Side-chain swaps in a minibinder against phosphate acetyltransferase

The target was phosphate acetyltransferase from Crocosphaera, possibly a single domain of it.

Target sequence: MGKSTKELSASFYPHIEEIESQDKKMLIIEGTKIPLTYLIEDYYRLNQSVDAVIKKWEHLDPALIFSALAYYYDHISEVQKLLQKQKEATNQQIAKNLYPDLATYEYLQHQGELFDKMLPKLLLEYENYYVYFEEGKVLEYHADEEKLLDLVEKKYGLKPMFIEKVKKSDHV

Starting minibinder: MRLSKRNPEDVKRILRRNPDEPVRVIILNRDGEVLDEYTAPGSKVAELLEDDDYELRAAGVDEENNGLLVVLVRRRR

The predicted pose of the binder on its target:
Amino acid sequence: MGKSTKELSASFYPHIEEIESQDKKMLIIEGTKIPLTYLIEDYYRLNQSVDAVIKKWEHLDPALIFSALAYYYDHISEVQKLLQKQKEATNQQIAKNLYPDLATYEYLQHQGELFDKMLPKLLLEYENYYVYFEEGKVLEYHADEEKLLDLVEKKYGLKPMFIEKVKKSDHV
Amino acid sequence: MRLSKRNPEDVKRILRRNPDEPVRVIILNRDGEVLDEYTAPGSKVAELLEDDDYELRAAGVDEENNGLLVVLVRRRR
């Protein structure tokens, strides 16, 4: 008596793994972080050219790409539904302006740009110290990073903080 | 929560050190509308960040797909 379930169908395709994250099942390419849907999306974006997908992902074994395509053509309706959900999730993130820590990233990017601009001046006073830097000011500093983190967390609470060691830049 | 490197040059450096890492790319116009969305290897996204037509808006981890995410805004032509 054979057993065939949705959870077992991925095991019949070399290089396709089913994983579970946050009560959500997804199919990924074995040994990678790439969802199967990403390769199928690229296949269509590149005019259904497997050679173009292989060239774009030149470090992937082509067998991984062919396994993804084999799965897709055996489960077209299922995979197309997954592709639609992927697109809807992106639209919802944009509508809510909820990219991963976007506001935090933009805040820290801004502080880092100011820090780099002011680095020559910072080196005069703080060379080899860790600093908590915000809007052109050093709010706290310490030679030991862990002690600085303990100090600033106690004094300022939980919030985004730009903390960096003041040292001469490595230029490229 | 803390980040040690925060500018476009730091993001490019991370991507170059992880050239095979899948990166989700979202390209917006200046009004915030999606012009394009796709996935590419880190090396190709690093090359995209060298293109003056694009400005880095955000970078981080896409918690839904457990991978890197880069959001770009296309500059005016």
């Amino acid at each position: 008596m054979g057993k065939s379930t949705k959870e077992l169908s991925a095991s019949f395709y070399p290089h396709i793994e089913e994983i579970e994250s946050q009560d959500k099942k997804m199919l990924i390419i074995e040994g990678t972080k790439i969802p199967l849907t990403y390769l199928i999306e690229d296949y269509y974006r590149l005019n259904q050219s497997v050679d173009a997908v292989i060239k774009k992902w030149e470090h992937l074994d082509p067998a991984l790409i062919f396994s993804a395509l084999a799965y897709y053509y055996d489960h077209i309706s299922e995979v197309q539904k997954l592709l639609q959900k992927q697109k809807e999730a992106t639209n919802q993130q944009i509508a809510k302006n909820l990219y991963p820590d976007l506001a935090t990233y933009e805040y820290l990017q801004h502080q880092g740009e100011l820090f780099d601009k002011m680095l020559p001046k910072l080196l005069l006073e703080y060379e080899n110290y860790y600093v908590y830097f915000e809007e052109g000011k050093v709010l706290e500093y310490h030679a030991d990073e862990e002690k600085l983190l303990d100090l600033v967390e106690k004094k300022y609470g939980l919030k985004p903080m730009f903390i960096e060691k003041v040292k001469k830049s490595d230029h490229v | 929560m803390r980040l040690s490197k925060r500018n476009p040059e730091d993001v490019k450096r991370i991507l170059r050190r992880n050239p095979d890492e899948p990166v989700r790319v979202i390209i917006l116009n200046r009004d915030g509308e999606v012009l394009d969305e796709y996935t590419a290897p880190g090396s190709k996204v690093a090359e995209l960040l060298e293109d003056d037509d694009y400005e880095l808006r955000a970078a981080g981890v896409d918690e839904e797909n457990n991978g890197l995410l880069v959001v770009l805004v296309r500059r005016r032509r």

Every structure here was computed, and every verdict on binding came from a predicted score for the interface, not from a measurement.

Step 1. We begin with P41E, in the binder's second strand, which came out behind the starting design in the prediction. The proline had rested against K56 and W57 of the target, and with glutamate the complex could no longer be modelled with confidence. A compact, nonpolar ring probably suited that surface better than a flexible, charged side chain. The starting design remained the parent.

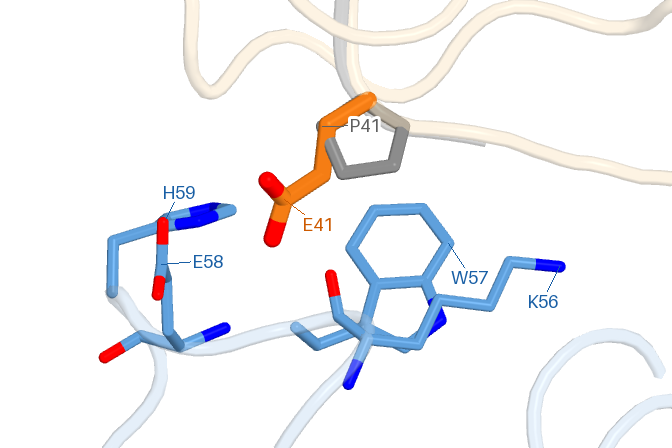
P41E laid onto the parent's pose near target K56, W57, E58 and H59, with the old side chain gray, the new one orange and the target's residues blue. Dashes in these pictures mark polar contacts in a single prediction; the description keeps to bonds found in a majority of the models.

Step 2. L28M, in the first strand, scored about level with the parent. Leucine had only grazed target I94, and methionine grazed both I94 and L98. The binder shifted, gaining contacts with target Y99, M26 and K33 while losing others at H59 and W57. One greasy side chain seemed about as good as the other, and the swap was not kept.

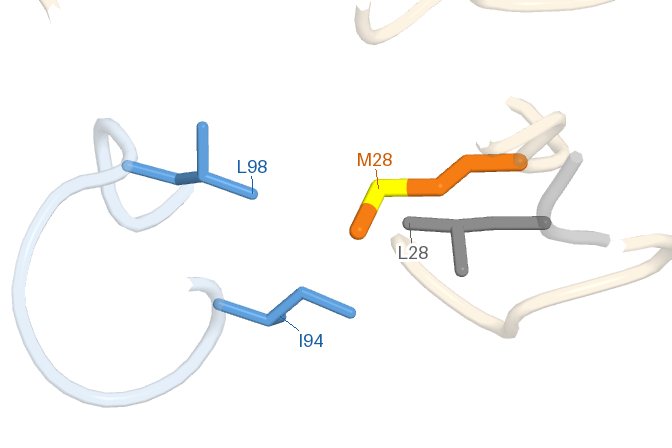
L28M beside target I94 and L98.

Step 3. P41M was predicted to impair binding. As with glutamate, the proline's fit against target K56 and W57 gave way to an uncertain binding mode. Methionine is uncharged, so charge alone could not explain both results. More likely the site needed proline's compact shape or its restraint on the backbone, and proline stayed.

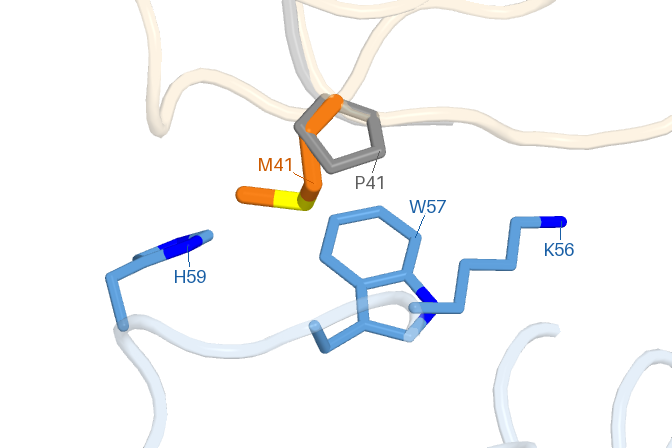
P41M laid onto the parent's pose near target K56, W57 and H59.

Step 4. With R57Q, in the binder's third strand, the prediction was essentially unchanged. Arginine had brushed target L102 and Y105, whereas glutamine, in a shifted pose, leaned on L98. The positive charge apparently mattered little beside these uncharged residues. The parent was retained.

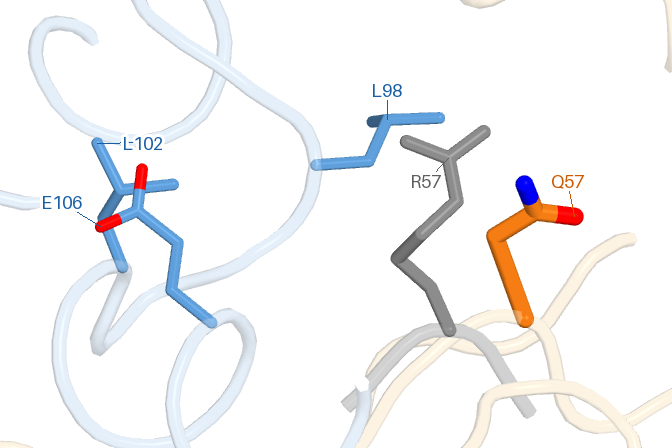
R57Q with target L98, L102 and E106.

Step 5. D31S, in the loop after the first strand, came out far ahead in the prediction. Aspartate had made no lasting contact, but serine formed a hydrogen bond to the backbone of target I163, in a strand. A small, neutral hydroxyl can approach a backbone without the cost of burying a charge, which may explain the gain. The binder also settled differently: its L3 met target N97, its P22 met P35 and its R24 met Q86, while some contacts with H59 and W57 disappeared. This design became the parent.

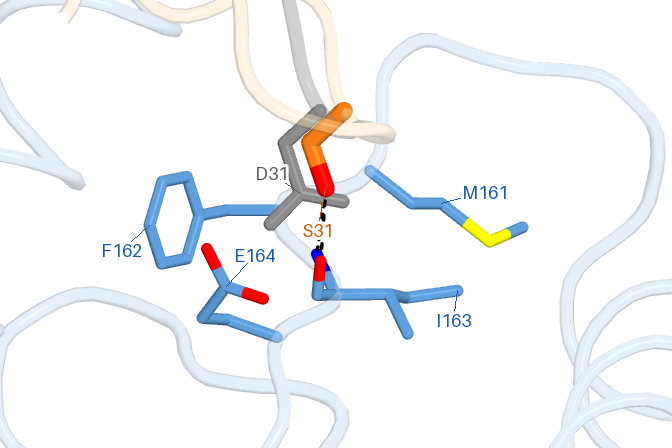
D31S, with the old binder laid onto the new pose, beside target M161, F162, I163 and E164.

Step 6. T39S, in the second strand, was superior by the score. Both residues lay against target Y38 and made a backbone hydrogen bond to K56. Serine gave up threonine's hydrogen bond to target D42 but touched W57. Nearby, binder I26 reached target T90 and binder E37 gained a backbone hydrogen bond to R45, though the target's P35 and T90 lost contact with binder P22 and R24, respectively. Dropping a methyl group perhaps let the strand seat more comfortably. The swap was carried forward.

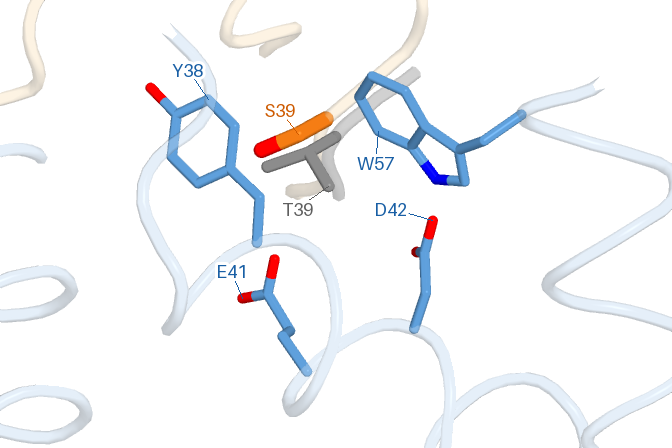
T39S among target Y38, E41, D42 and W57.

Step 7. Next door on the binder, Y38F was predicted to improve binding. Either ring lay against target R45, as aromatic rings often do with arginine, so the hydroxyl appeared dispensable. Elsewhere, binder P22 regained target W57 and binder N29 let go of E164. These contacts did not clearly explain the gain. The parent now carried D31S, T39S and Y38F.

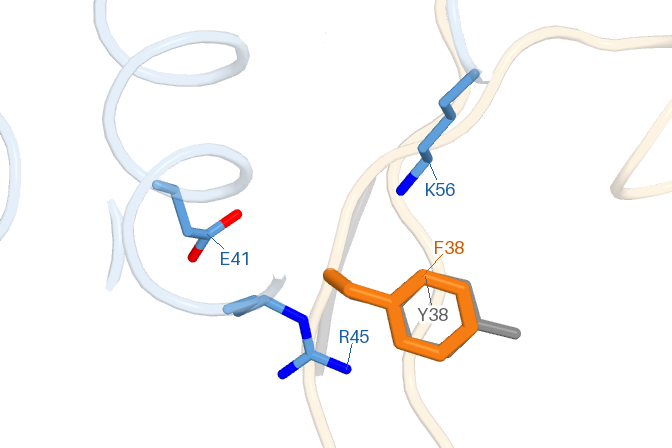
The binder's Y38F with target E41, R45 and K56.

Step 8. R77E, at the binder's C-terminus, proved inferior by the score. Arginine had made a backbone hydrogen bond to target K167, and glutamate formed a salt bridge with K165 instead. Binder N29 and R57 also picked up target E164 and L98. The added contacts left the decline unexplained, although an exposed ion pair on a mobile chain end is often worth little. Arginine was kept.

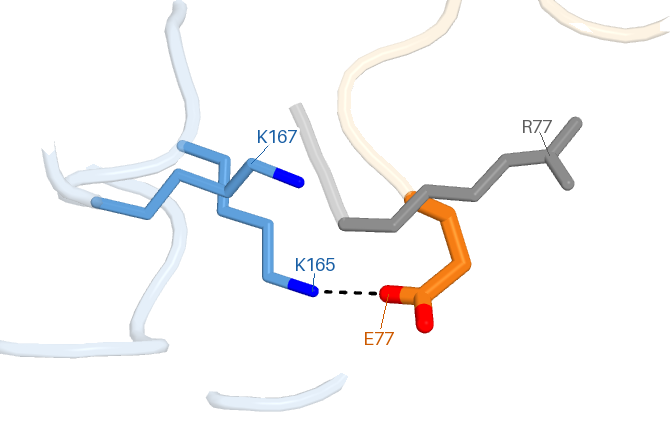
R77E near target K165 and K167.

Step 9. L28A fell behind the parent in the prediction. Leucine by now just skimmed target Y99, and alanine made no consistent contact. The larger change was in the following loop, where binder G32 and V34 lost their backbone hydrogen bonds to target Q109 and binder E33 left G112. New contacts at target I94 and L98 did not compensate. Since methionine had been tolerated on an earlier parent, bulk at this position may have supported the loop. Leucine stayed.

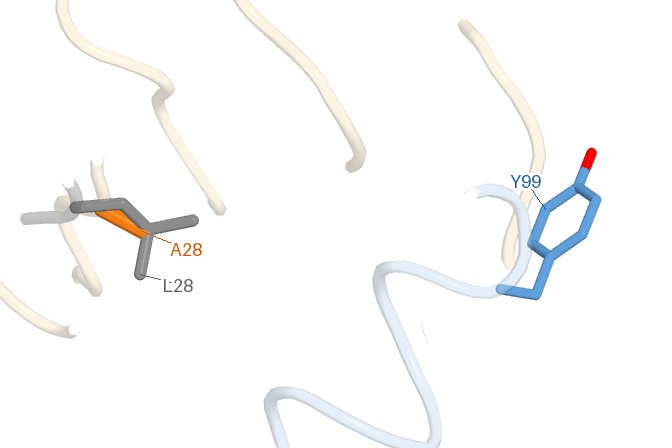
L28A next to target Y99.

Step 10. For N65D, in the loop after the third strand, the prediction was of severely impaired binding. Asparagine had nestled against target P35 and Y38 and hydrogen-bonded to the tyrosine, while the variant could not be placed reliably. Aspartate has nearly the same shape, but it is charged and lacks the amide's hydrogen-bond donor. Either difference could have been costly against these rings, and the swap was dropped.

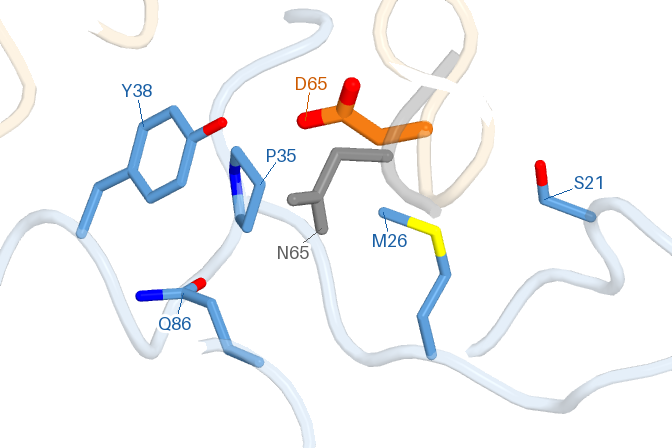
N65D laid onto the parent's pose among target S21, M26, P35, Y38 and Q86.

Step 11. P22L, at the start of the first strand, came out far behind in the prediction. Proline had sat among target K33, I34, Y38 and W57, and leucine left no trustworthy model of the complex. Being hydrophobic was evidently not enough: a larger, branched side chain may have crowded the site, or the strand may have needed proline's stiffness. The parent stood.

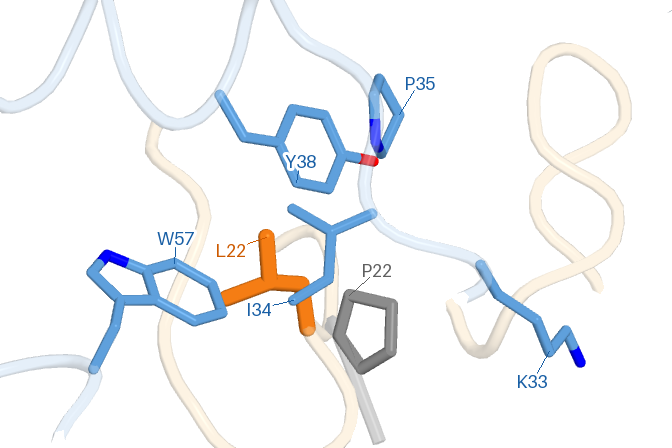
P22L laid onto the parent's pose among target K33, I34, P35, Y38 and W57.

Step 12. S31D, which restored the original residue, was greatly inferior by the score. Serine had touched target F162 and hydrogen-bonded to the I163 backbone, whereas aspartate again found no stable partner. The pose moved, binder R30 lost its salt bridge to target E145, and binder G32 lost its backbone hydrogen bond to Y99. Together with step 5, this suggested that serine helped anchor the whole loop, and it was retained.

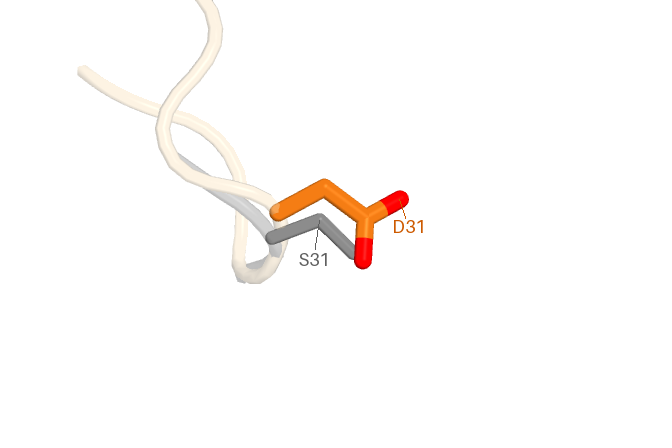
S31D, with the old binder laid onto the new pose and no target residue close enough to be drawn.

Step 13. R24S, in the first strand, was predicted to impair binding sharply. Arginine had stretched along target Y38 and Q86 and formed a salt bridge with E41, while serine only just reached Y38. The backbone hydrogen bond from binder G32 to target Q109 also went. Length and charge probably both contributed, though this swap could not separate them. It was not adopted.

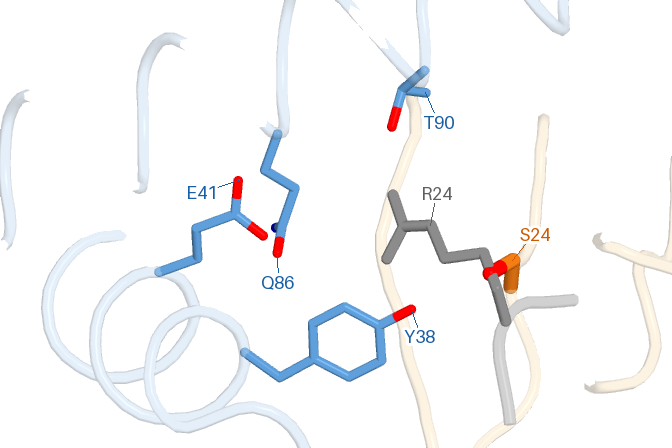
R24S with target Y38, E41, Q86 and T90.

Step 14. By the score, R30H was inferior to the parent. This loop arginine had lain against target E145, in a helix, and formed a salt bridge with it. Histidine held no steady contact, presumably because it is shorter and mostly neutral. Arginine remained.

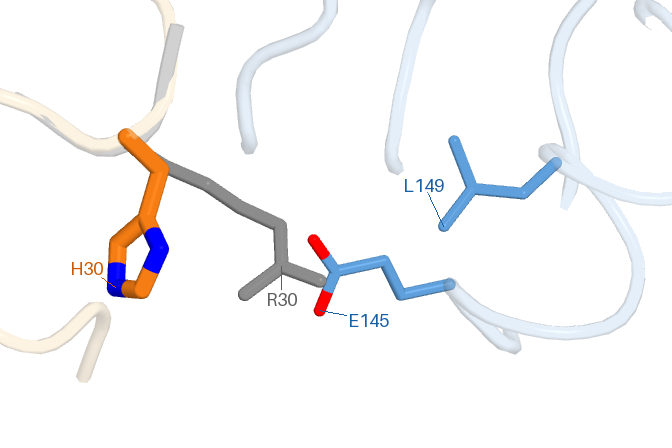
R30H near target E145 and L149.

Step 15. R74K, in the fourth strand, left predicted binding about the same. Arginine had formed a salt bridge with target D170, and lysine kept the charge without any persistent contact. That ion pair, near the end of the target chain, therefore seemed to add little. The parent was unchanged.

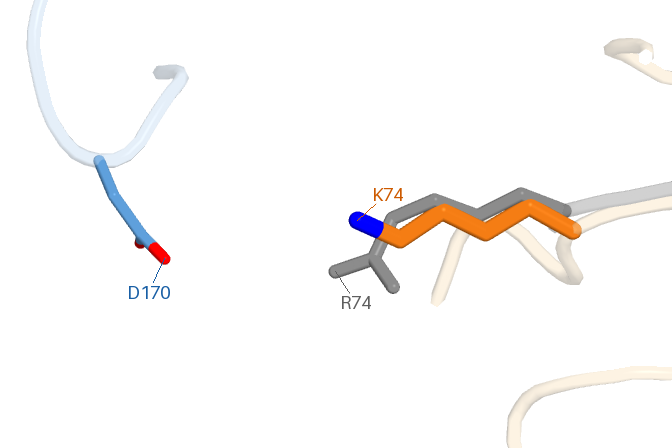
R74K beside target D170.

Step 16. G32A, in the loop after the first strand, came out behind in the prediction. Alanine preserved glycine's backbone hydrogen bonds to target Y99 and Q109 and also pressed against Y99. Binder N29 and R74 gained contacts with target E164 and H171, while binder P22 lost W57. The local contacts did not account for the decline, but the loop may have needed backbone angles that come easily only to glycine. The swap was discarded.

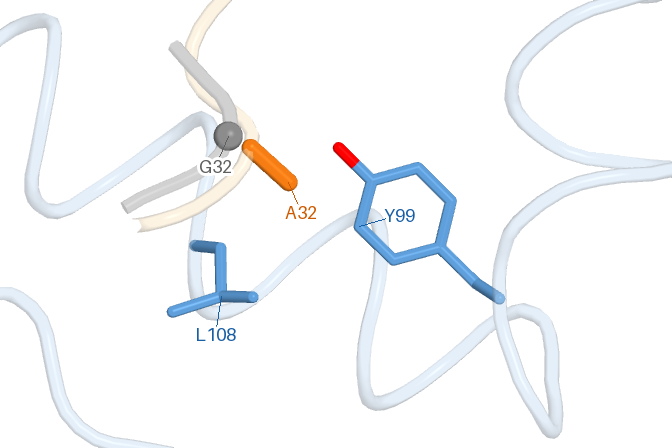
G32A with target Y99 and L108.

The best design overall was the one from step 7, combining D31S, T39S and Y38F. It came out far ahead of the start in the prediction, with a confidently modelled interface.

Final minibinder: MRLSKRNPEDVKRILRRNPDEPVRVIILNRSGEVLDEFSAPGSKVAELLEDDDYELRAAGVDEENNGLLVVLVRRRR

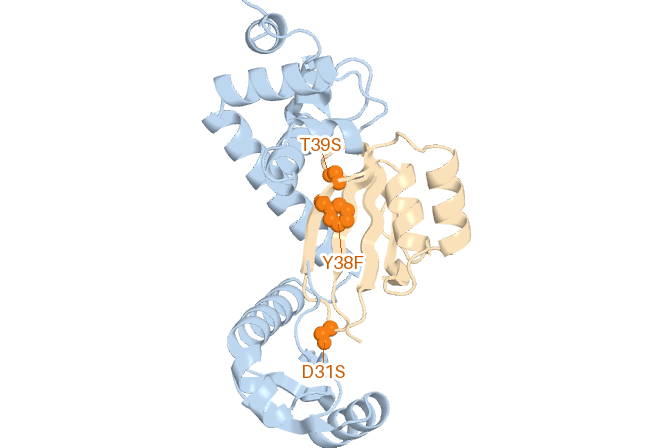
The whole final complex, with the target pale blue, the binder pale orange and the side chains that differ from the start as orange spheres.

So what did this target want? Around its Y38 and W57, the predictions favored closely fitting binder side chains: prolines at 22 and 41, a neutral amide at 65, and a long, positive arginine at 24 that reached target E41. On the binder's second strand, they preferred serine to threonine at 39, and phenylalanine to tyrosine at 38, against target R45.

At the other main patch, the predictions favored a binder loop with arginine at 30 for target E145, a small hydroxyl at 31 for the I163 backbone, and glycine at 32 beside Y99 and Q109. A sizeable hydrophobic residue at binder position 28 appeared to support that loop, while positions 57 and 74 tolerated the swaps tried.

The changes to avoid, by these predictions, were an acidic residue at binder position 31, 65 or 77, replacement of either proline, shorter side chains at 24, 28 or 30, and even an added methyl group at 32.